# Fitting a two-helix minibinder to a DUF1232 protein

A phenylalanine stands out in this site, the lone aromatic residue among aliphatic side chains, prolines and many charges. It belongs to our target, a DUF1232 domain-containing protein from the Bacteroidota/Chlorobiota group.

Target sequence, possibly one domain of the protein: MGNYGRSEKDRQLTVDELTQGIAPEDEDEILDLVDRKLAERRRKHPIRTLLSDVGLLTRMVRDRTFSLAWSSRAVILGALLYFVLPTDATPDFLPVIGYLDDTVVLGIVIRRLSAEIDNYRLHLARR

Starting minibinder, 63 residues: QAAIIKLLKYIIIRIYRRIKKRKAKLEAEEEDDAEEEEAIEEDVARLKLLIRIYTRDLKRQAA

Predicted complex (target, then binder):
């Protein structure tokens, strides 16, 4: 019935497929690229919710005092990898087949990992 | 899995072409363009990362 239901499942499968190719060795390189893109976005056209979401996910992965299973860490890294992909290098057909901009992809991952994010916020509050 | 391999290959080729185009522009301009040099370095980093991921996905497909 709704395109959004099928499109969301397609987007989740795409994130899962990106995640499968990521190994722990890629983490620092993905985070370095994220840092550079965040700095650029903050200077030009900051979208507060997008930058806040990216920052949160980056902090969760980098915080060595917070326990995060690899499966959750890999999903976060997959979303961050998607965030650093250049828009002019991606195929023109991506929006047609359900690939959306960074805000939607991050929103899907934030909802998917809501329990882990709640735990991280409690982790920070106990400091 | 076959779809993500094709997507990664497409992106890798386009980033590579963009690097070549930017290097040619930098050379033709004769002089300093630190912003363009930084953009090239970022694209090279993206390319290296994507090639590694693409290679892993290819190995997984072949198994």
């Amino acid at each position: 019935m709704g395109n959004y239901g099928r499109s969301e499942k397609d987007r989740q499968l795409t994130v899962d497929e990106l995640t499968q190719g990521i190994a722990p060795e890629d983490e620092d390189e993905i985070l370095d690229l994220v840092d550079r893109k965040l700095a650029e976005r903050r200077r030009k056209h900051p979208i507060r919710t997008l930058l806040s979401d990216v920052g949160l996910l980056t902090r969760m992965v980098r915080d060595r005092t917070f326990s995060l299973a690899w499966s959750s860490r890999a999903v976060i890294l997959g979303a961050l990898l998607y965030f650093v992909l250049p828009t002019d290098a991606t195929p023109d057909f991506l929006p047609v087949i359900g690939y959306l901009d960074d805000t939607v992809v991050l929103g899907i991952v934030i909802r998917r990992l809501s329990a882990e994010i709640d735990n991280y916020r409690l982790h920070l509050a106990r400091r | 899995q076959a779809a993500i391999i094709k997507l990664l290959k497409y992106i890798i080729i386009r980033i590579y072409r963009r690097i070549k185009k930017r290097k040619a522009k930098l050379e033709a301009e004769e002089e300093d363009d630190a912003e363009e040099e930084e953009a090239i370095e970022e694209d090279v980093a993206r390319l290296k990362l994507l090639i590694r991921i693409y290679t892993r996905d290819l190995k997984r497909q072949a198994a």

All structures and outcomes here are model predictions, untested by experiment. Each step makes substitutions in the binder and is compared with the running best.

## 1. What does L7G+I11T+R14Q do?

These positions lie in the binder's first helix, with no contacts to assign because the starting design cannot be placed reliably. The trio is computed to be favorable and becomes the running best. G7 hydrogen-bonds through its backbone to target E17 and the backbone of target D10, while T11 meets target L13 and Q14 meets that phenylalanine, F93. Glycine may let the backbones approach closely, though this step cannot apportion credit.

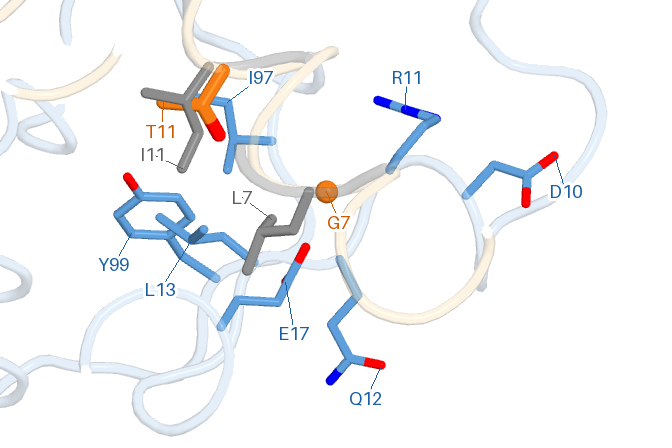
L7G+I11T near target D10, L13 and E17, with the old binder overlaid on the new pose, old side chains gray, new ones orange and target residues blue. Throughout, dashed lines are the polar contacts of just the one model drawn; a bond that most other predictions lack is treated as absent in the text.

## 2. What if G7L restores the leucine?

Binder G7 makes backbone hydrogen bonds to target D10 and E17. Reverting it is computed to be strongly unfavorable. The binder loses its defined placement, suggesting that this close approach leaves no room for leucine.

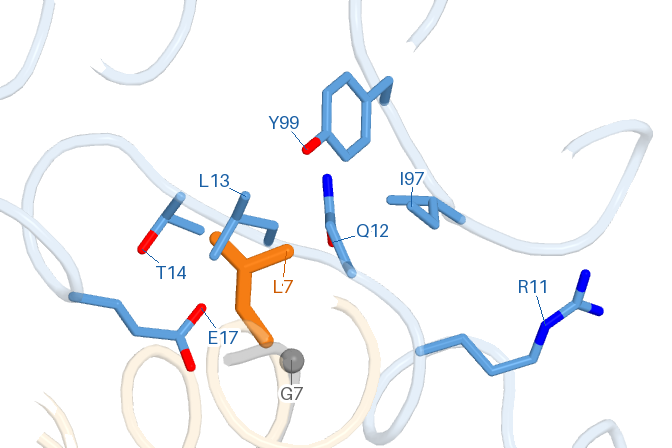
G7L overlaid on the earlier pose, near target R11, L13 and E17.

## 3. How does R18Y fare?

R18, in the binder's first helix, rests against target P86. In this background, tyrosine is computed to be highly unfavorable. No reliable pose remains, and the old contact does not explain why.

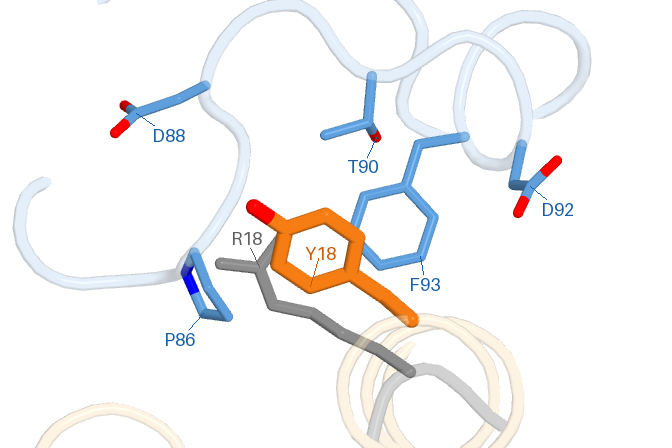
R18Y beside target P86, D88 and F93.

## 4. Does branching matter in L49I?

On the binder's second helix, L49 touches target D26, E29 and L81. Its isomer is computed to be unfavorable. I49 trades target D26 for I30, and binder L50 loses target L81. Branching nearer the backbone may disturb the local fit.

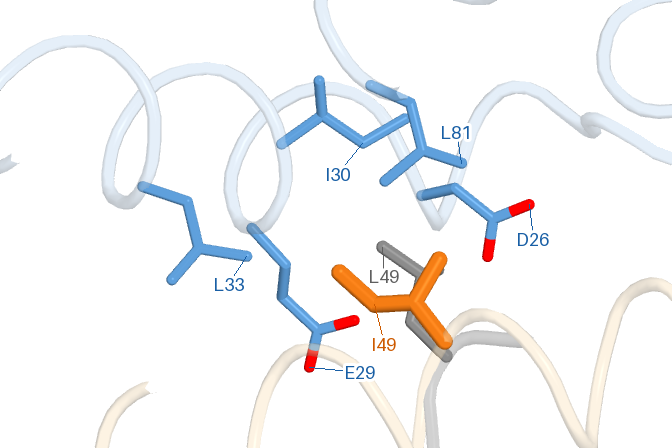
L49I among target D26, E29, I30 and L81.

## 5. What comes of L8S+R17G+R56E?

Binder L8 contacts target L13 and E17, while R17 has no lasting partner. Binder R56 engages target G21 and A23 and forms salt bridges with E25 and D26. The set is computed to be very unfavorable, leaving no dependable pose. Glutamate facing acids, a lost hydrophobic side chain and a helix-loosening glycine could each contribute.

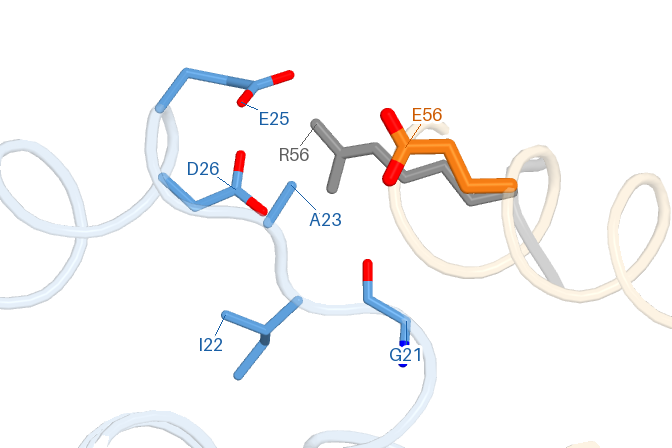
R56E overlaid on the earlier pose, near target G21, E25 and D26.

## 6. Does I15L make a difference?

I15, in the binder's first helix, leans on target P86. Leucine is computed to be favorable here and is carried forward. It only grazes that proline, and binder T11 loses target L13, so the contacts do not account for the gain.

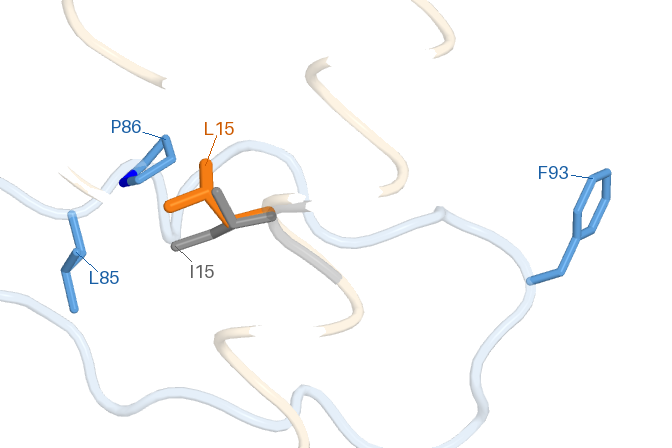
I15L beside target L85, P86 and F93.

## 7. What happens with A3P+R18Y+R46T?

A3, in the binder's opening loop, has no regular contact, and R18 touches target P86. Binder R46 lies against target L33, V84 and L85, hydrogen-bonding to the V84 backbone. Together the substitutions are computed to be favorable, giving a new running best.

P3 brushes target Q20, Y18 covers target P86 and A89, and T46 keeps target V84. Aromatic rings often stack well on proline, yet R18Y alone hurt in step 3. Its effect apparently depends on the surrounding sequence, which now also includes L15.

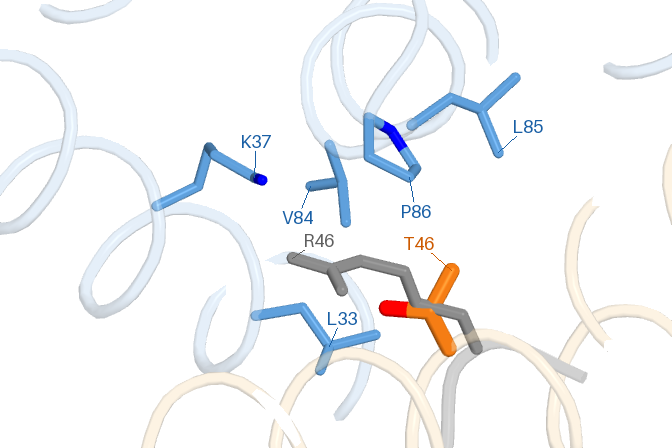
R46T near target L33, V84 and L85.

## 8. Where does L15W+R52K+R60I lead?

Binder L15 touches target P86 and F93, R52 pairs with target D26 and E29, and R60 skims target Q20. This combination is computed to be unfavorable by a wide margin. K52 keeps both salt bridges, I60 has no steady partner, and W15 exchanges target F93 for L85. Tryptophan's bulk is a plausible cause, but it is not isolated.

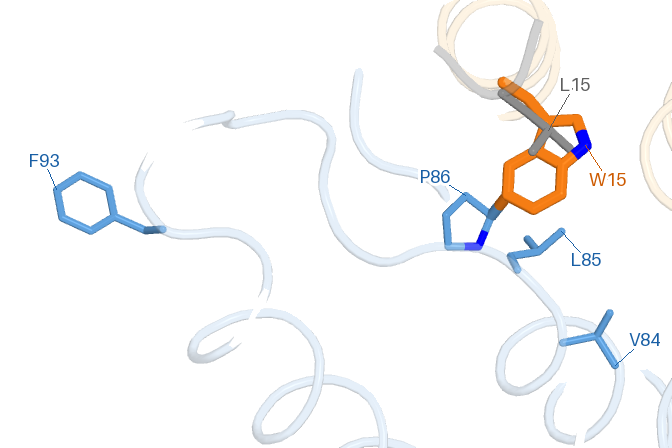
L15W beside target L85, P86 and F93.

## 9. How does the second helix take A45Y?

Binder A45 just reaches target E29 and L33. The substitution is computed to be unfavorable. Tyrosine contacts both and hydrogen-bonds to E29, but binder T46 loses target V84 and binder I5 loses target E17. The local gain may come at the expense of packing elsewhere.

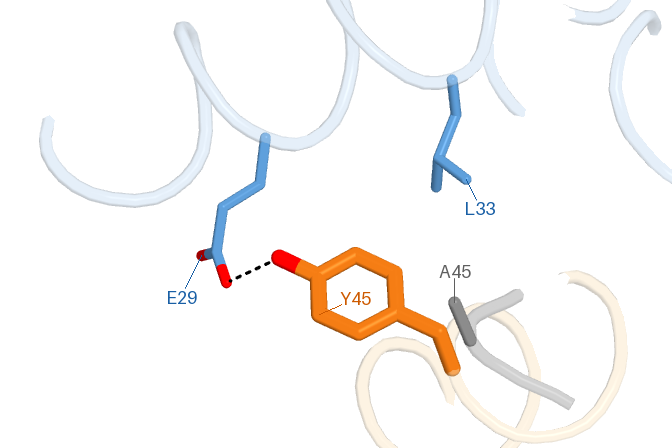
A45Y beside target E29 and L33.

## 10. What does K6R change?

Binder K6 sits against target D10. Arginine is computed to be about neutral, so the running best stands. It adds a salt bridge to that aspartate, perhaps worth little in competition with water.

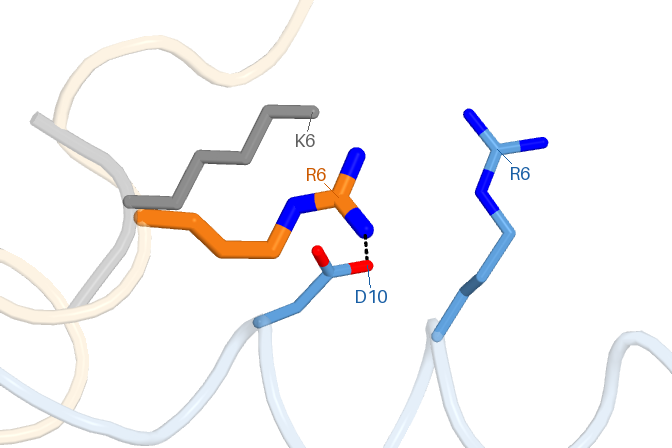
Binder K6R near the target's own R6 and D10.

## 11. What follows from trimming with K21A?

Late in the binder's first helix, K21 makes glancing contact with target D92. The computed result hardly moves, and lysine stays. Alanine has no persistent contact, suggesting that the original contributes little here.

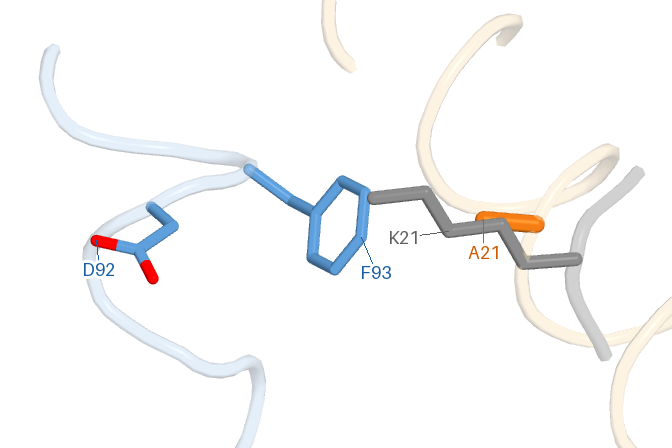
K21A near target D92 and F93.

## 12. What is the effect of R22I+E42S+R56M?

Binder R22 and E42 sit near like charges, target K44 and E40 respectively, and E42 also touches target R36. Binder R56 holds target D26 and the G21 backbone. Removing these three charges is computed to be sharply unfavorable.

S42 still meets target R36, but I22 and M56 lack stable partners. The pose shifts, and binder G7 loses its bond to target D10. Losing R56 is a reasonable suspect, as in step 5, though neither step isolates it.

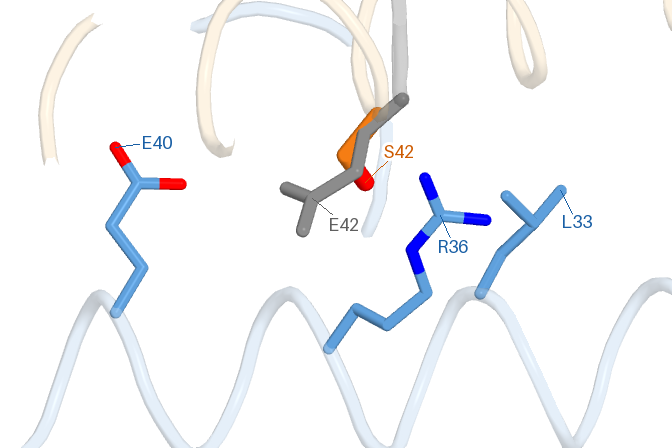
E42S near target L33, R36 and E40.

## 13. Does length matter in E42D?

In the binder's second helix, E42 lies against target R36, close to target E40. The shorter acid is computed to be roughly equivalent and is not kept. D42 gains a salt bridge to that arginine, perhaps offset by aspartate's weaker taste for helices.

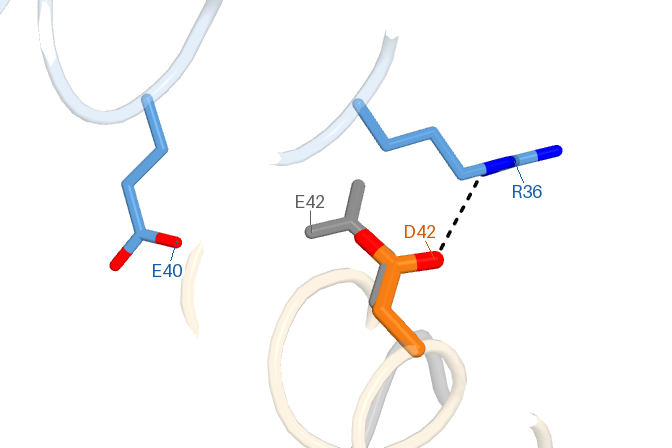
E42D beside target R36 and E40.

## 14. How does Y18V+A45Y+L50V add up?

Binder Y18 covers target P86 and A89, A45 grazes target E29 and L33, and L50 meets target L81. The computed outcome is a near tie, leaving the running best in place. V18 touches target D88 and A89, Y45 repeats its step 9 contacts, and V50 keeps target L81. Since A45Y alone is unfavorable, the others may compensate.

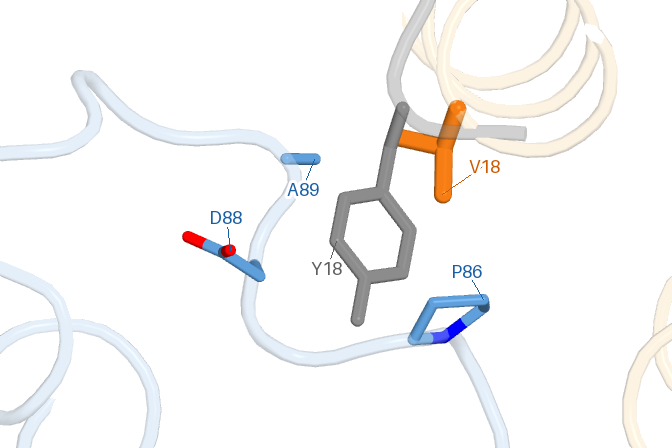
Y18V near target P86, D88 and A89.

## 15. What about Y10W+L15I+K21E?

Binder Y10 touches target R11 and V96 and hydrogen-bonds to the D92 backbone. L15 meets target P86 and F93, and K21 skims target D92. Little change is computed, and the set is dropped. W10 adds target F93 but loses the hydrogen bond, I15 retains both partners, and E21 brushes target T90. Extra aromatic packing might offset undoing step 6.

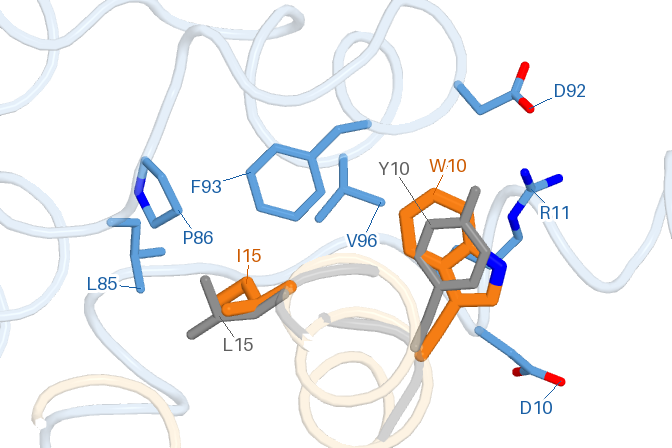
Y10W+L15I near target R11, P86, F93 and V96.

## 16. What if Y10S removes the ring?

Binder Y10 spans target R11, D92 and V96. Serine is computed to do about as well, though it is not adopted. It makes no sustained contact, and the backbone bond from binder G7 switches from target D10 to E17. The ring appears dispensable despite its contacts.

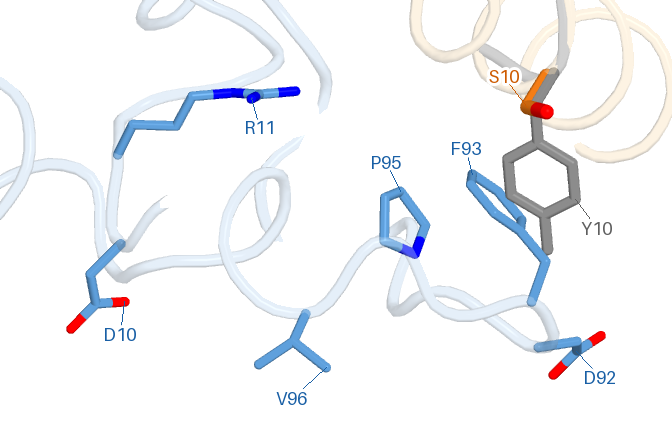
Y10S near target R11, D92 and V96.

## 17. How does E42T compare?

Binder E42 still rests on target R36, near the like charge of target E40. Threonine is computed to be favorable and is kept. T42 retains target R36, binder R22 gains a salt bridge with target E40, and binder E35 reaches target R43. Relief of repulsion may help, but D42 also avoids that close approach without benefit, so threonine's neutrality or shape probably matters too.

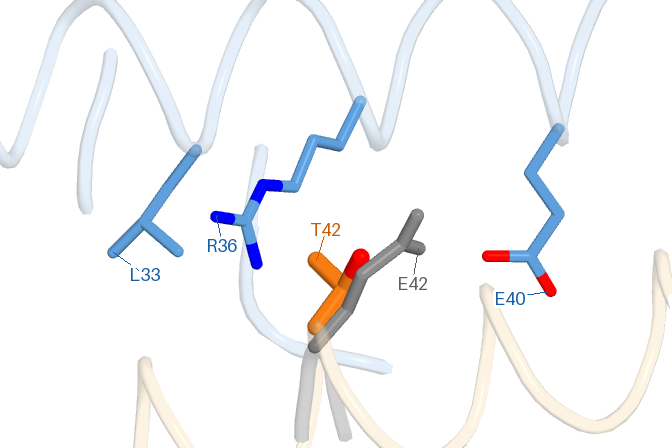
E42T near target L33, R36 and E40.

## What does this target want from a binder?

The best design overall carries A3P+L7G+I11T+R14Q+I15L+R18Y+E42T+R46T. It is computed to be far more favorable than the start, with a confidently predicted interface.

Final sequence: QAPIIKGLKYTIIQLYRYIKKRKAKLEAEEEDDAEEEEAIETDVATLKLLIRIYTRDLKRQAA

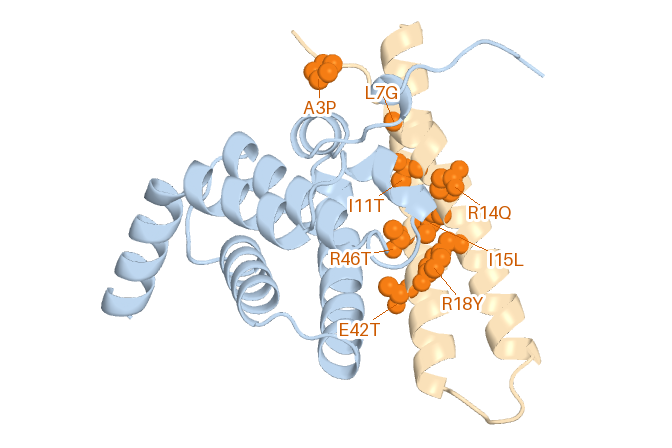
The final complex, with the target pale blue, the binder pale orange and side chains that differ from the start as orange spheres.

On the binder's first helix, the predictions favor glycine at position 7, close to the backbone of target D10. Moderate side chains cover the hydrophobic surface: T11 on target L13, L85 and V96, Q14 on target F93, and L15 on target P86 and F93. Positions 10 and 21 look tolerant, while tyrosine at 18 depends on context.

On the second helix, they favor threonine at 42 against target R36 and leucine at 49 against target L81, with T46 resting on target V84. Positive side chains at 52 and 56 complement target E29 and D26, although the evidence for them comes from contacts and combined substitutions.

The predictions argue against leucine at binder position 7, isoleucine at 49 and tyrosine alone at 45, and more tentatively against tryptophan at 15 or giving up R56.